Editing an antibody Fv against acylphosphatase

The starting design was an antibody Fv that sat against the beta strands of an acylphosphatase from the Terrabacteria group, using CDR-H3 and all three VL loops. Every structure and binding change described here was computed, and none was measured in the lab.

Target: MKRYYGIVSGRVQGVGFRYFCQYNALRLDLTGSVKNLSNGNVEFYIQGDESKILIFLDRIQRGDGRFIQVEDYQIKEMDPVLNEKGFGYY

Starting design: VH: QVQLVQSGAEVKKPGASVKVSCKAFGYTFTSYKIHWVRQAPGQGLEWVGWINAYNGRTNYAQKFQGRVTMTRDTSISTAYMELSRLRSDDTAVYYCARDEDYVLRTNYLAYWGQGTMVTVSS VL: DIQMTQSPSSVSASVGDRVTIACRASQSVYLFLNWYQQRPGKAPQLLIYASDDLHSGVPSRFSGSGSGTDFTLTINSLQPEDFATYYCQQAVDGRFTFGGGTKLEIK

Predicted starting complex, target first:
């Protein structure tokens, strides 16, 4: 069980990125959340099996091949949160 | 073992240009960015910019925009920084440094070259 | 660019002391603040990344904390090898800036 905090920059707001994160997280049985920030960046938490988190990170940085363009991201490992369910987006 | 080896010291006159090299060993050169950081005598660290060794894209600190050019030669695993229209306040040690792990990115500089002294004097 | 302000610019301390160095960003850098140690004539060495994560091989007497704009490096039980200059560095949006440095001197 691992948890990561992340910040993503690029063309990531108004292009379906938060939904793309949620879709991939749920398909990988990961929990967490994603949130648009006022400066155009996106903040996320992701929790679950580390091998699936690595797949999630690879998918989101690649984007959808159309409108989502991730220019950079940074992550930090965090202590896991007990009893987190689902993947919210705000 | 990751190692960055830089070219030797340079002495230049105001108005000239200097090109510093940074040869990479012990890793896949095209998988990381190379950053350049300078330090004037007795002063702090100053970020100059980075180059993506794979695609050659660059990002320069605003202060150096228009005067710095970063390039690389992937066939010899070498990055370059050229600074033009030199003035006396460009006198500094210029370091190259590699960023970290492209998947679990935290954007820190764990591997540094030995530094290259560039002296600008008339 | 994001400006980084370090304080104090220098500090004098004895072996065994606890020292705290502050770093303030002009706007939020979230958790992405790194600390470096530089000994005279040497390249900087990474100590702490992402606010509070120790780099491999760094002694546990070093610790970091903070988020947003205010960050702290703490050295507990100062050792002779810790007398050096310390720099903070923000790493947001792929653009880096360093603090002005804090020189730690033996009393």
């Amino acid at each position: 069980m691992k948890r990561y905090y992340g910040i993503v920059s690029g063309r990531v707001q108004g292009v379906g990125f938060r939904y793309f994160c949620q879709y991939n997280a749920l398909r990988l049985d990961l929990t967490g959340s994603v949130k648009n920030l006022s400066n155009g960046n996106v903040e996320f938490y992701i929790q679950g099996d580390e091998s699936k988190i690595l797949i999630f990170l690879d998918r989101i940085q690649r984007g959808d091949g159309r409108f989502i363009q991730v220019e950079d991201y940074q992550i930090k490992e965090m202590d896991p949160v007990l009893n987190e369910k689902g993947f919210g987006y705000y | 073992q990751v190692q960055l080896v830089q070219s030797g010291a340079e002495v230049k006159k105001p108005g000239a240009s200097v090109k510093v090299s940074c040869k990479a060993f012990g890793y896949t050169f095209t998988s990381y960015k190379i950053h350049w950081v300078r330090q004037a005598p007795g002063q702090g660290l100053e970020w100059v910019g980075w180059i993506n060794a794979y695609n050659g894209r660059t990002n320069y600190a605003q202060k150096f925009q228009g005067r710095v050019t970063m390039t690389r030669d992937t066939s010899i695993s070498t990055a370059y920084m050229e600074l033009s229209r030199l003035r006396s306040d460009d006198t500094a040690v210029y370091y190259c440094a590699r960023d970290e792990d492209y998947v679990l990115r935290t954007n820190y500089l764990a591997y540094w070259g030995q530094g290259t002294m560039v002296t600008v004097s008339s | 660019d994001i400006q980084m302000t370090q304080s104090p610019s220098s500090v004098s301390a004895s072996v065994g002391d606890r020292v705290t160095i502050a770093c303030r960003a002009s706007q939020s850098v979230y958790l992405f603040l790194n600390w470096y140690q530089q000994r005279p004539g040497k390249a900087p060495q990474l100590l702490i990344y992402a606010s509070d994560d120790l780099h491999s091989g760094v002694p546990s007497r070093f610790s970091g904390s903070g988020s947003g704009t205010d960050f702290t490096l703490t050295i507990n039980s100062l050792q002779p090898e810790d007398f050096a200059t310390y720099y903070c560095q923000q790493a947001v949006d792929g653009r880096f800036t360093f603090g002005g440095g804090t020189k730690l001197e033996i009393k």

Numbering is sequential along each chain, not by an antibody scheme. CDR-H3 lay along target residues Asp72 to Ile75, while CDR-L1 covered target Tyr5, Ile7 and Leu37. CDR-L2 met target Lys76, and CDR-L3 reached target Asn41, Asp72 and Gln74. Each mutant was compared with its parent, meaning the best design at that point.

When VH arginine 105 to tryptophan went into the binder, predicted affinity fell sharply. The arginine had formed a salt bridge with target Asp72, rested against Tyr73 and shared a backbone hydrogen bond with Ile75. The mutant could not be placed reliably, so its contacts are unknown, but a rigid, neutral indole presumably could not replace that charge pairing.

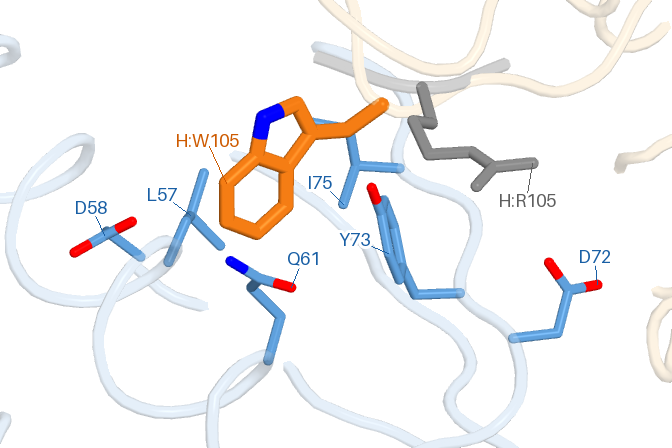
VH arginine 105 to tryptophan, with the old side chain gray, the new one orange, and target residues including Asp72, Tyr73 and Ile75 blue. Only one of the repeated predictions is pictured each time, with dashes for its possible hydrogen bonds; some don't hold up in repeat predictions, and the text doesn't count them.

With VL phenylalanine 32 to tyrosine, recognition of the target was predicted to deteriorate badly. The phenylalanine had nestled among target Tyr5, Ile7, Gln74, Ile75 and Lys76. No trustworthy pose emerged for tyrosine, whose added hydroxyl may have lacked room or a hydrogen-bonding partner there.

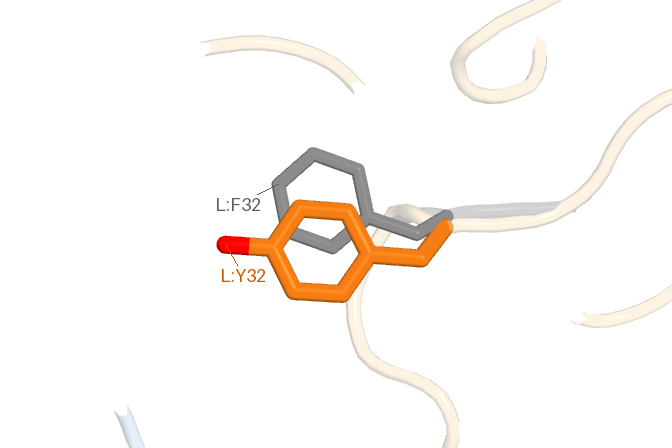
VL phenylalanine 32 to tyrosine, with the parent laid onto the mutant's pose.

Once VL phenylalanine 32 was changed to leucine, the modelled binder held the target far more loosely, with no dependable binding mode. Leucine is hydrophobic but smaller and not flat, which suggests that the patch around target Tyr5 and Ile7 needed the ring's shape as well as its greasiness.

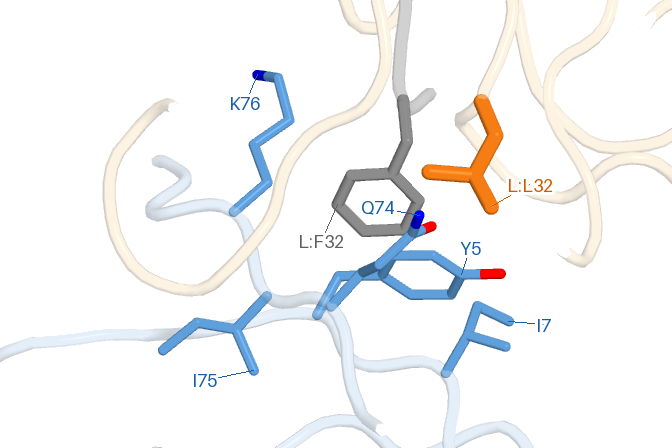
VL phenylalanine 32 to leucine, beside target Tyr5, Ile7, Gln74, Ile75 and Lys76.

The VL valine 92 to tyrosine mutant was predicted to perform worse than the parent. Valine had only grazed target Gln74. Tyrosine leaned on target Ile7 and Asn39, hydrogen-bonded to Asn39 and Asn41, and made a backbone hydrogen bond with Gln74. However, VL Asp93 lost its hydrogen bond to target Asn41, VL Gly94 its backbone bond to target Asp72, and VL Phe32 its contact with target Lys76. Accommodating the large ring apparently cost more than it returned.

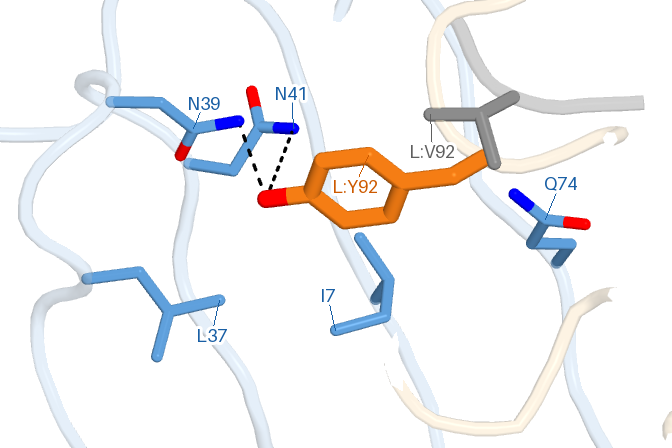
VL valine 92 to tyrosine, beside target Ile7, Leu37, Asn39, Asn41 and Gln74.

VL aspartate 53 to tyrosine was computed to be strongly detrimental to binding. The aspartate had made a salt bridge with target Lys76, and the mutant's placement was uncertain. Losing a negative charge beside that lysine is a plausible cause, as is the extra bulk.

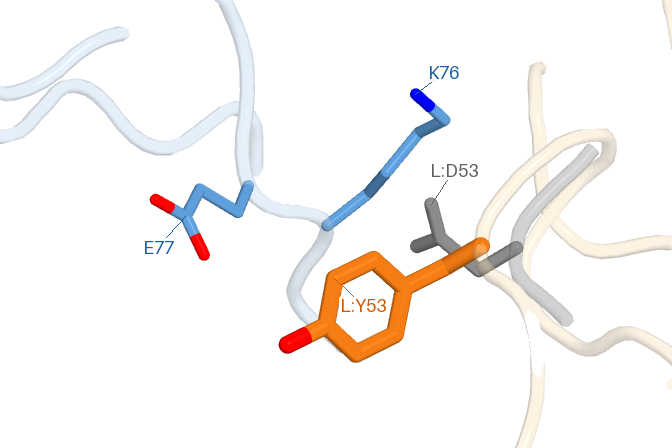
VL aspartate 53 to tyrosine, near target Lys76 and Glu77.

Putting VL phenylalanine 32 to glutamine into the binder sent predicted affinity far down and left no credible pose. A flexible polar amide was probably a poor substitute for a ring lying against target Tyr5 and Ile7.

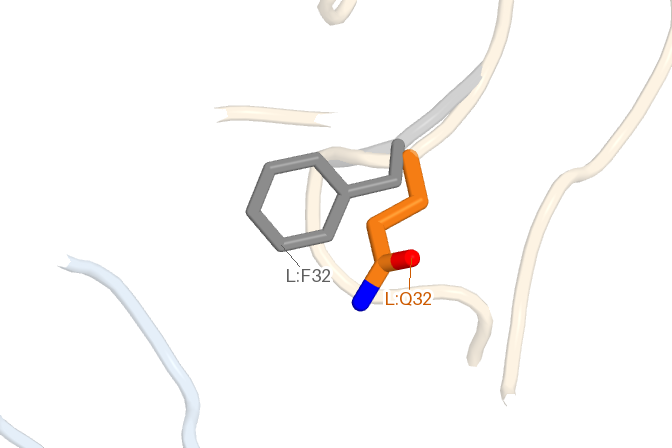
VL phenylalanine 32 to glutamine, with the parent superimposed on the mutant's pose.

With VH threonine 106 to leucine, computed recognition deteriorated severely. The threonine had merely brushed target Ile75, and the mutant could not be positioned with confidence, so the contacts do not explain this loss.

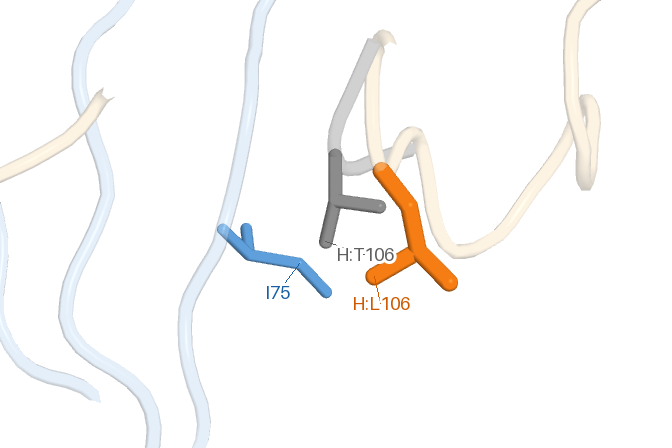
VH threonine 106 to leucine, next to target Ile75.

Once VL leucine 31 to valine and VL valine 92 to alanine were made together, the binder was predicted to bind more tightly, and this mutant became the parent. VL Val31 kept the leucine's contacts with target Tyr5 and Lys76 but no longer reached Met78. VL Ala92 made a backbone hydrogen bond with target Gln74, which the valine had hardly touched. Target Asn41 gained a hydrogen bond from VL Tyr30 and lost the one from VL Asp93. VH Asn107 also lost its hydrogen bond to target Asp72, and VL Phe32 its contact with target Lys76. Smaller side chains may have let the loops settle better, but neither edit can be credited alone.

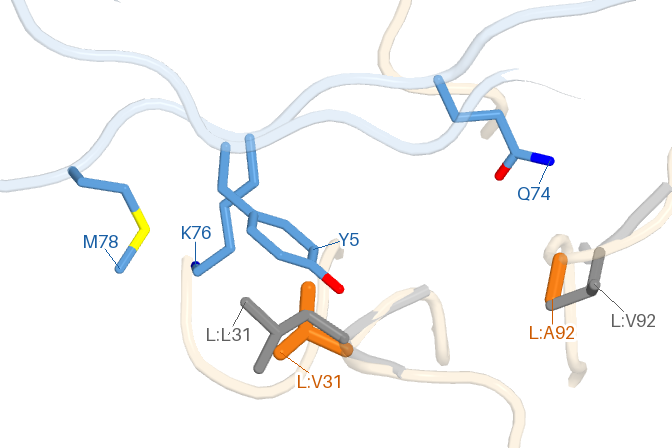
VL leucine 31 to valine and valine 92 to alanine, with target Tyr5, Gln74, Lys76 and Met78.

The mutant combining VL phenylalanine 32 to leucine with VL aspartate 52 to tyrosine performed far worse than the new parent in the predictions. It removed both the ring against target Tyr5, Ile7, Gln74 and Ile75 and a salt bridge to target Lys76, and its pose was unreliable. The leucine had already been damaging alone, so this says little about position 52.

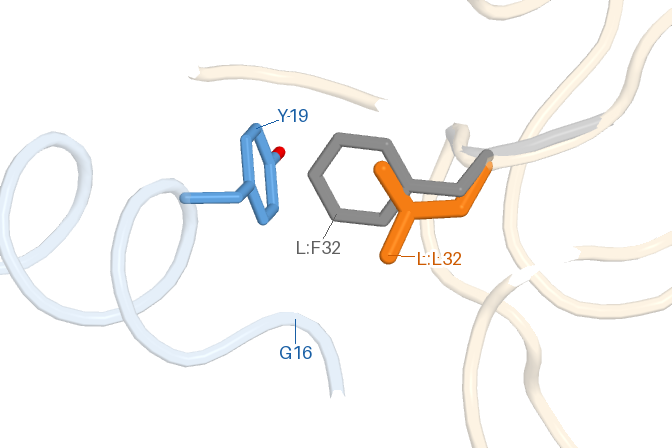
VL phenylalanine 32 to leucine, with the parent laid onto the mutant's pose and target Gly16 and Tyr19 drawn.

VL tyrosine 30 to leucine was expected to be very harmful to binding. The tyrosine had covered target Ile7 and Leu37 while hydrogen-bonding to Asn39 and Asn41. The mutant gave no convincing complex, perhaps because leucine has neither the reach nor the hydroxyl to serve this partly greasy, partly polar surface.

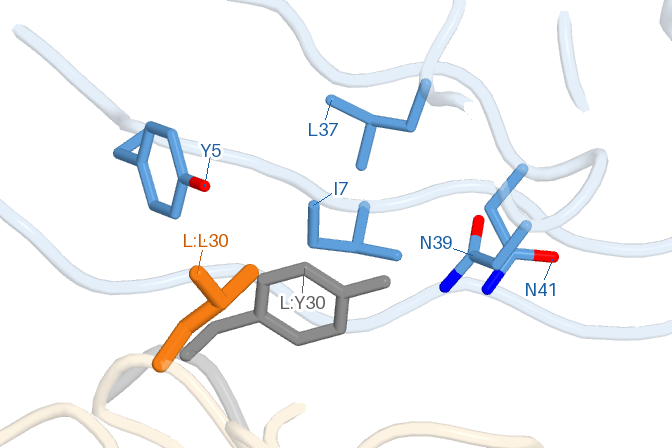
VL tyrosine 30 to leucine, beside target Tyr5, Ile7, Leu37, Asn39 and Asn41.

When VL aspartate 93 to glutamate went in, predicted affinity rose, and the edit was carried forward. In the parent, the aspartate had only skimmed target Gln74. Glutamate, with the same charge on a longer arm, lightly touched target Asn39, Asn41, Asp72 and Gln74. Elsewhere, VH Thr106 gained a hydrogen bond to the backbone of target Ile75. Since the glutamate made no firm contact, the benefit may have been indirect.

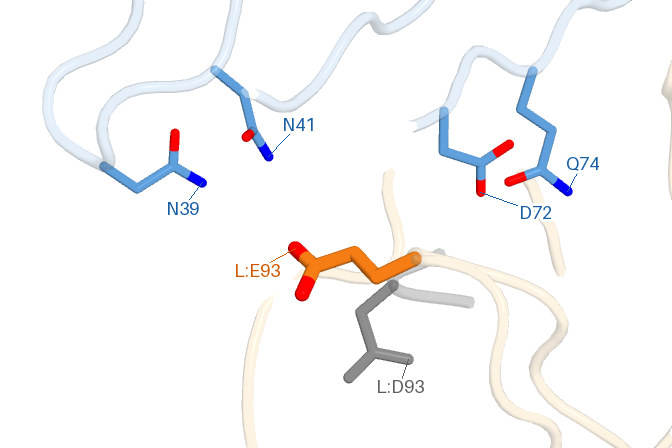
VL aspartate 93 to glutamate, near target Asn39, Asn41, Asp72 and Gln74.

With VL alanine 50 to isoleucine, modelled recognition worsened greatly. The alanine had sat against target Lys76 and made a backbone hydrogen bond with it. The mutant had no well-defined placement, and a bulky branched side chain may have prevented that close approach.

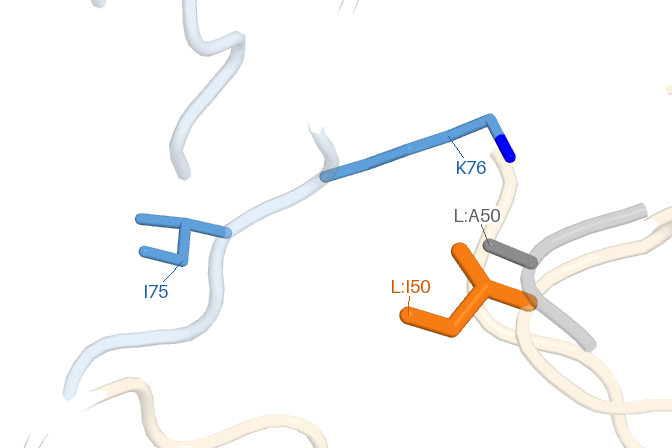
VL alanine 50 to isoleucine, beside target Ile75 and Lys76.

Once VH aspartate 101 was changed to glycine, the binder was computed to hold the target more tightly, making this the parent. Neither residue touched the target consistently, but contacts shifted along CDR-H3. VH Arg105 gained packing against target Ile75, and VH Asn107 a backbone hydrogen bond with target Gln74. Meanwhile VH Val103 lost its backbone bond to target Tyr73, and VH Leu104 left target Leu54 and Ile75. Glycine's backbone freedom, or the removal of a charge, may have let the loop reseat.

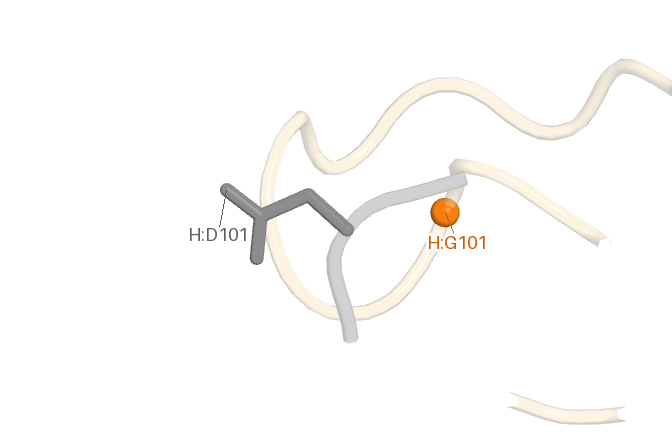
VH aspartate 101 to glycine, with the parent overlaid on the mutant's pose.

Retried on this parent, VL phenylalanine 32 to tyrosine was predicted to perform far worse. The phenylalanine had still lain against target Tyr5, Ile7, Gln74 and Ile75, and tyrosine again yielded no reliable pose. The intervening edits had apparently not made the hydroxyl tolerable.

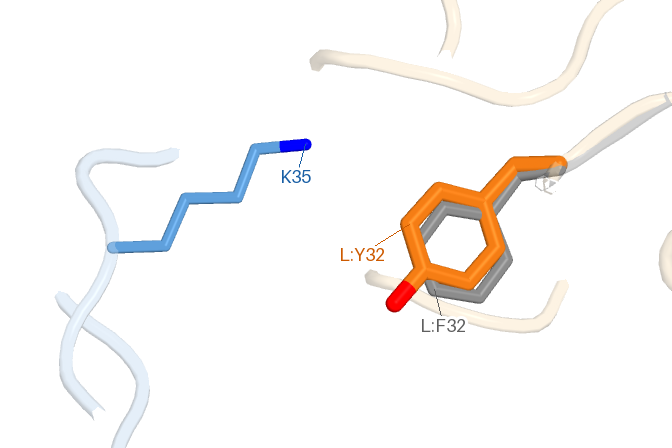
VL phenylalanine 32 to tyrosine, with the parent laid onto the mutant's pose and target Lys35 drawn.

VL aspartate 52 to arginine together with VL aspartate 53 to asparagine was predicted to be highly detrimental. Both aspartates had formed salt bridges with target Lys76, and the mutant's binding mode was unresolved. Turning an acidic patch positive probably disfavored the lysine, though the edits' effects cannot be separated.

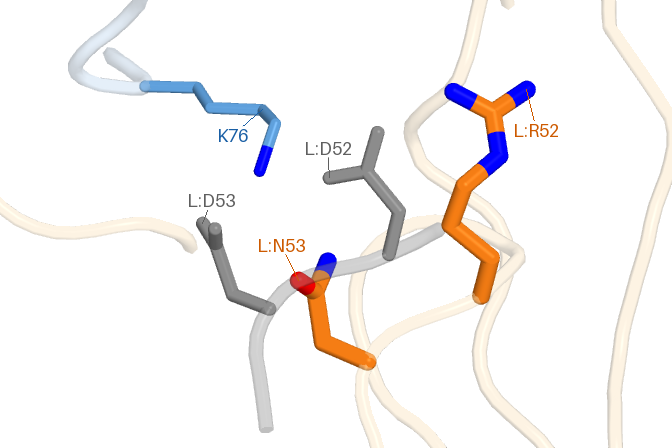
VL aspartate 52 to arginine and aspartate 53 to asparagine, beside target Lys76.

The best design overall carried VH aspartate 101 to glycine, VL leucine 31 to valine, VL valine 92 to alanine and VL aspartate 93 to glutamate. It was predicted to bind far better than the starting design, with a confidently modelled interface.

Final design: VH: QVQLVQSGAEVKKPGASVKVSCKAFGYTFTSYKIHWVRQAPGQGLEWVGWINAYNGRTNYAQKFQGRVTMTRDTSISTAYMELSRLRSDDTAVYYCARDEGYVLRTNYLAYWGQGTMVTVSS VL: DIQMTQSPSSVSASVGDRVTIACRASQSVYVFLNWYQQRPGKAPQLLIYASDDLHSGVPSRFSGSGSGTDFTLTINSLQPEDFATYYCQQAAEGRFTFGGGTKLEIK

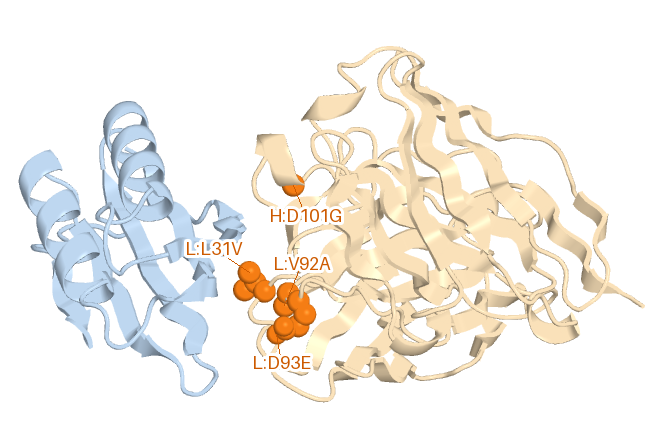
The whole final complex, with the target pale blue, the binder pale orange and the side chains that differ from the start as orange spheres.

For this target, the predictions favor aromatic rings over its Tyr5 and Ile7 patch: phenylalanine at VL 32, and tyrosine at VL 30, where it can also bond to target Asn39 and Asn41. Around target Lys76 they favor aspartates at VL 52 and 53 and a small alanine at VL 50. Along target Asp72 to Ile75 they favor the positive charge of VH Arg105, supported by hydrogen bonds involving the backbone at VH Thr106, VH Asn107 and VL Ala91.

The predicted gains came from around these anchors, with smaller residues at VL 31 and 92 together, a longer acid at VL 93 and glycine at VH 101. The predictions argue against replacing the CDR-L1 aromatics, even conservatively, against removing the charges that face target Asp72 and Lys76, and against adding bulk at VL 50, VL 92 or VH 106.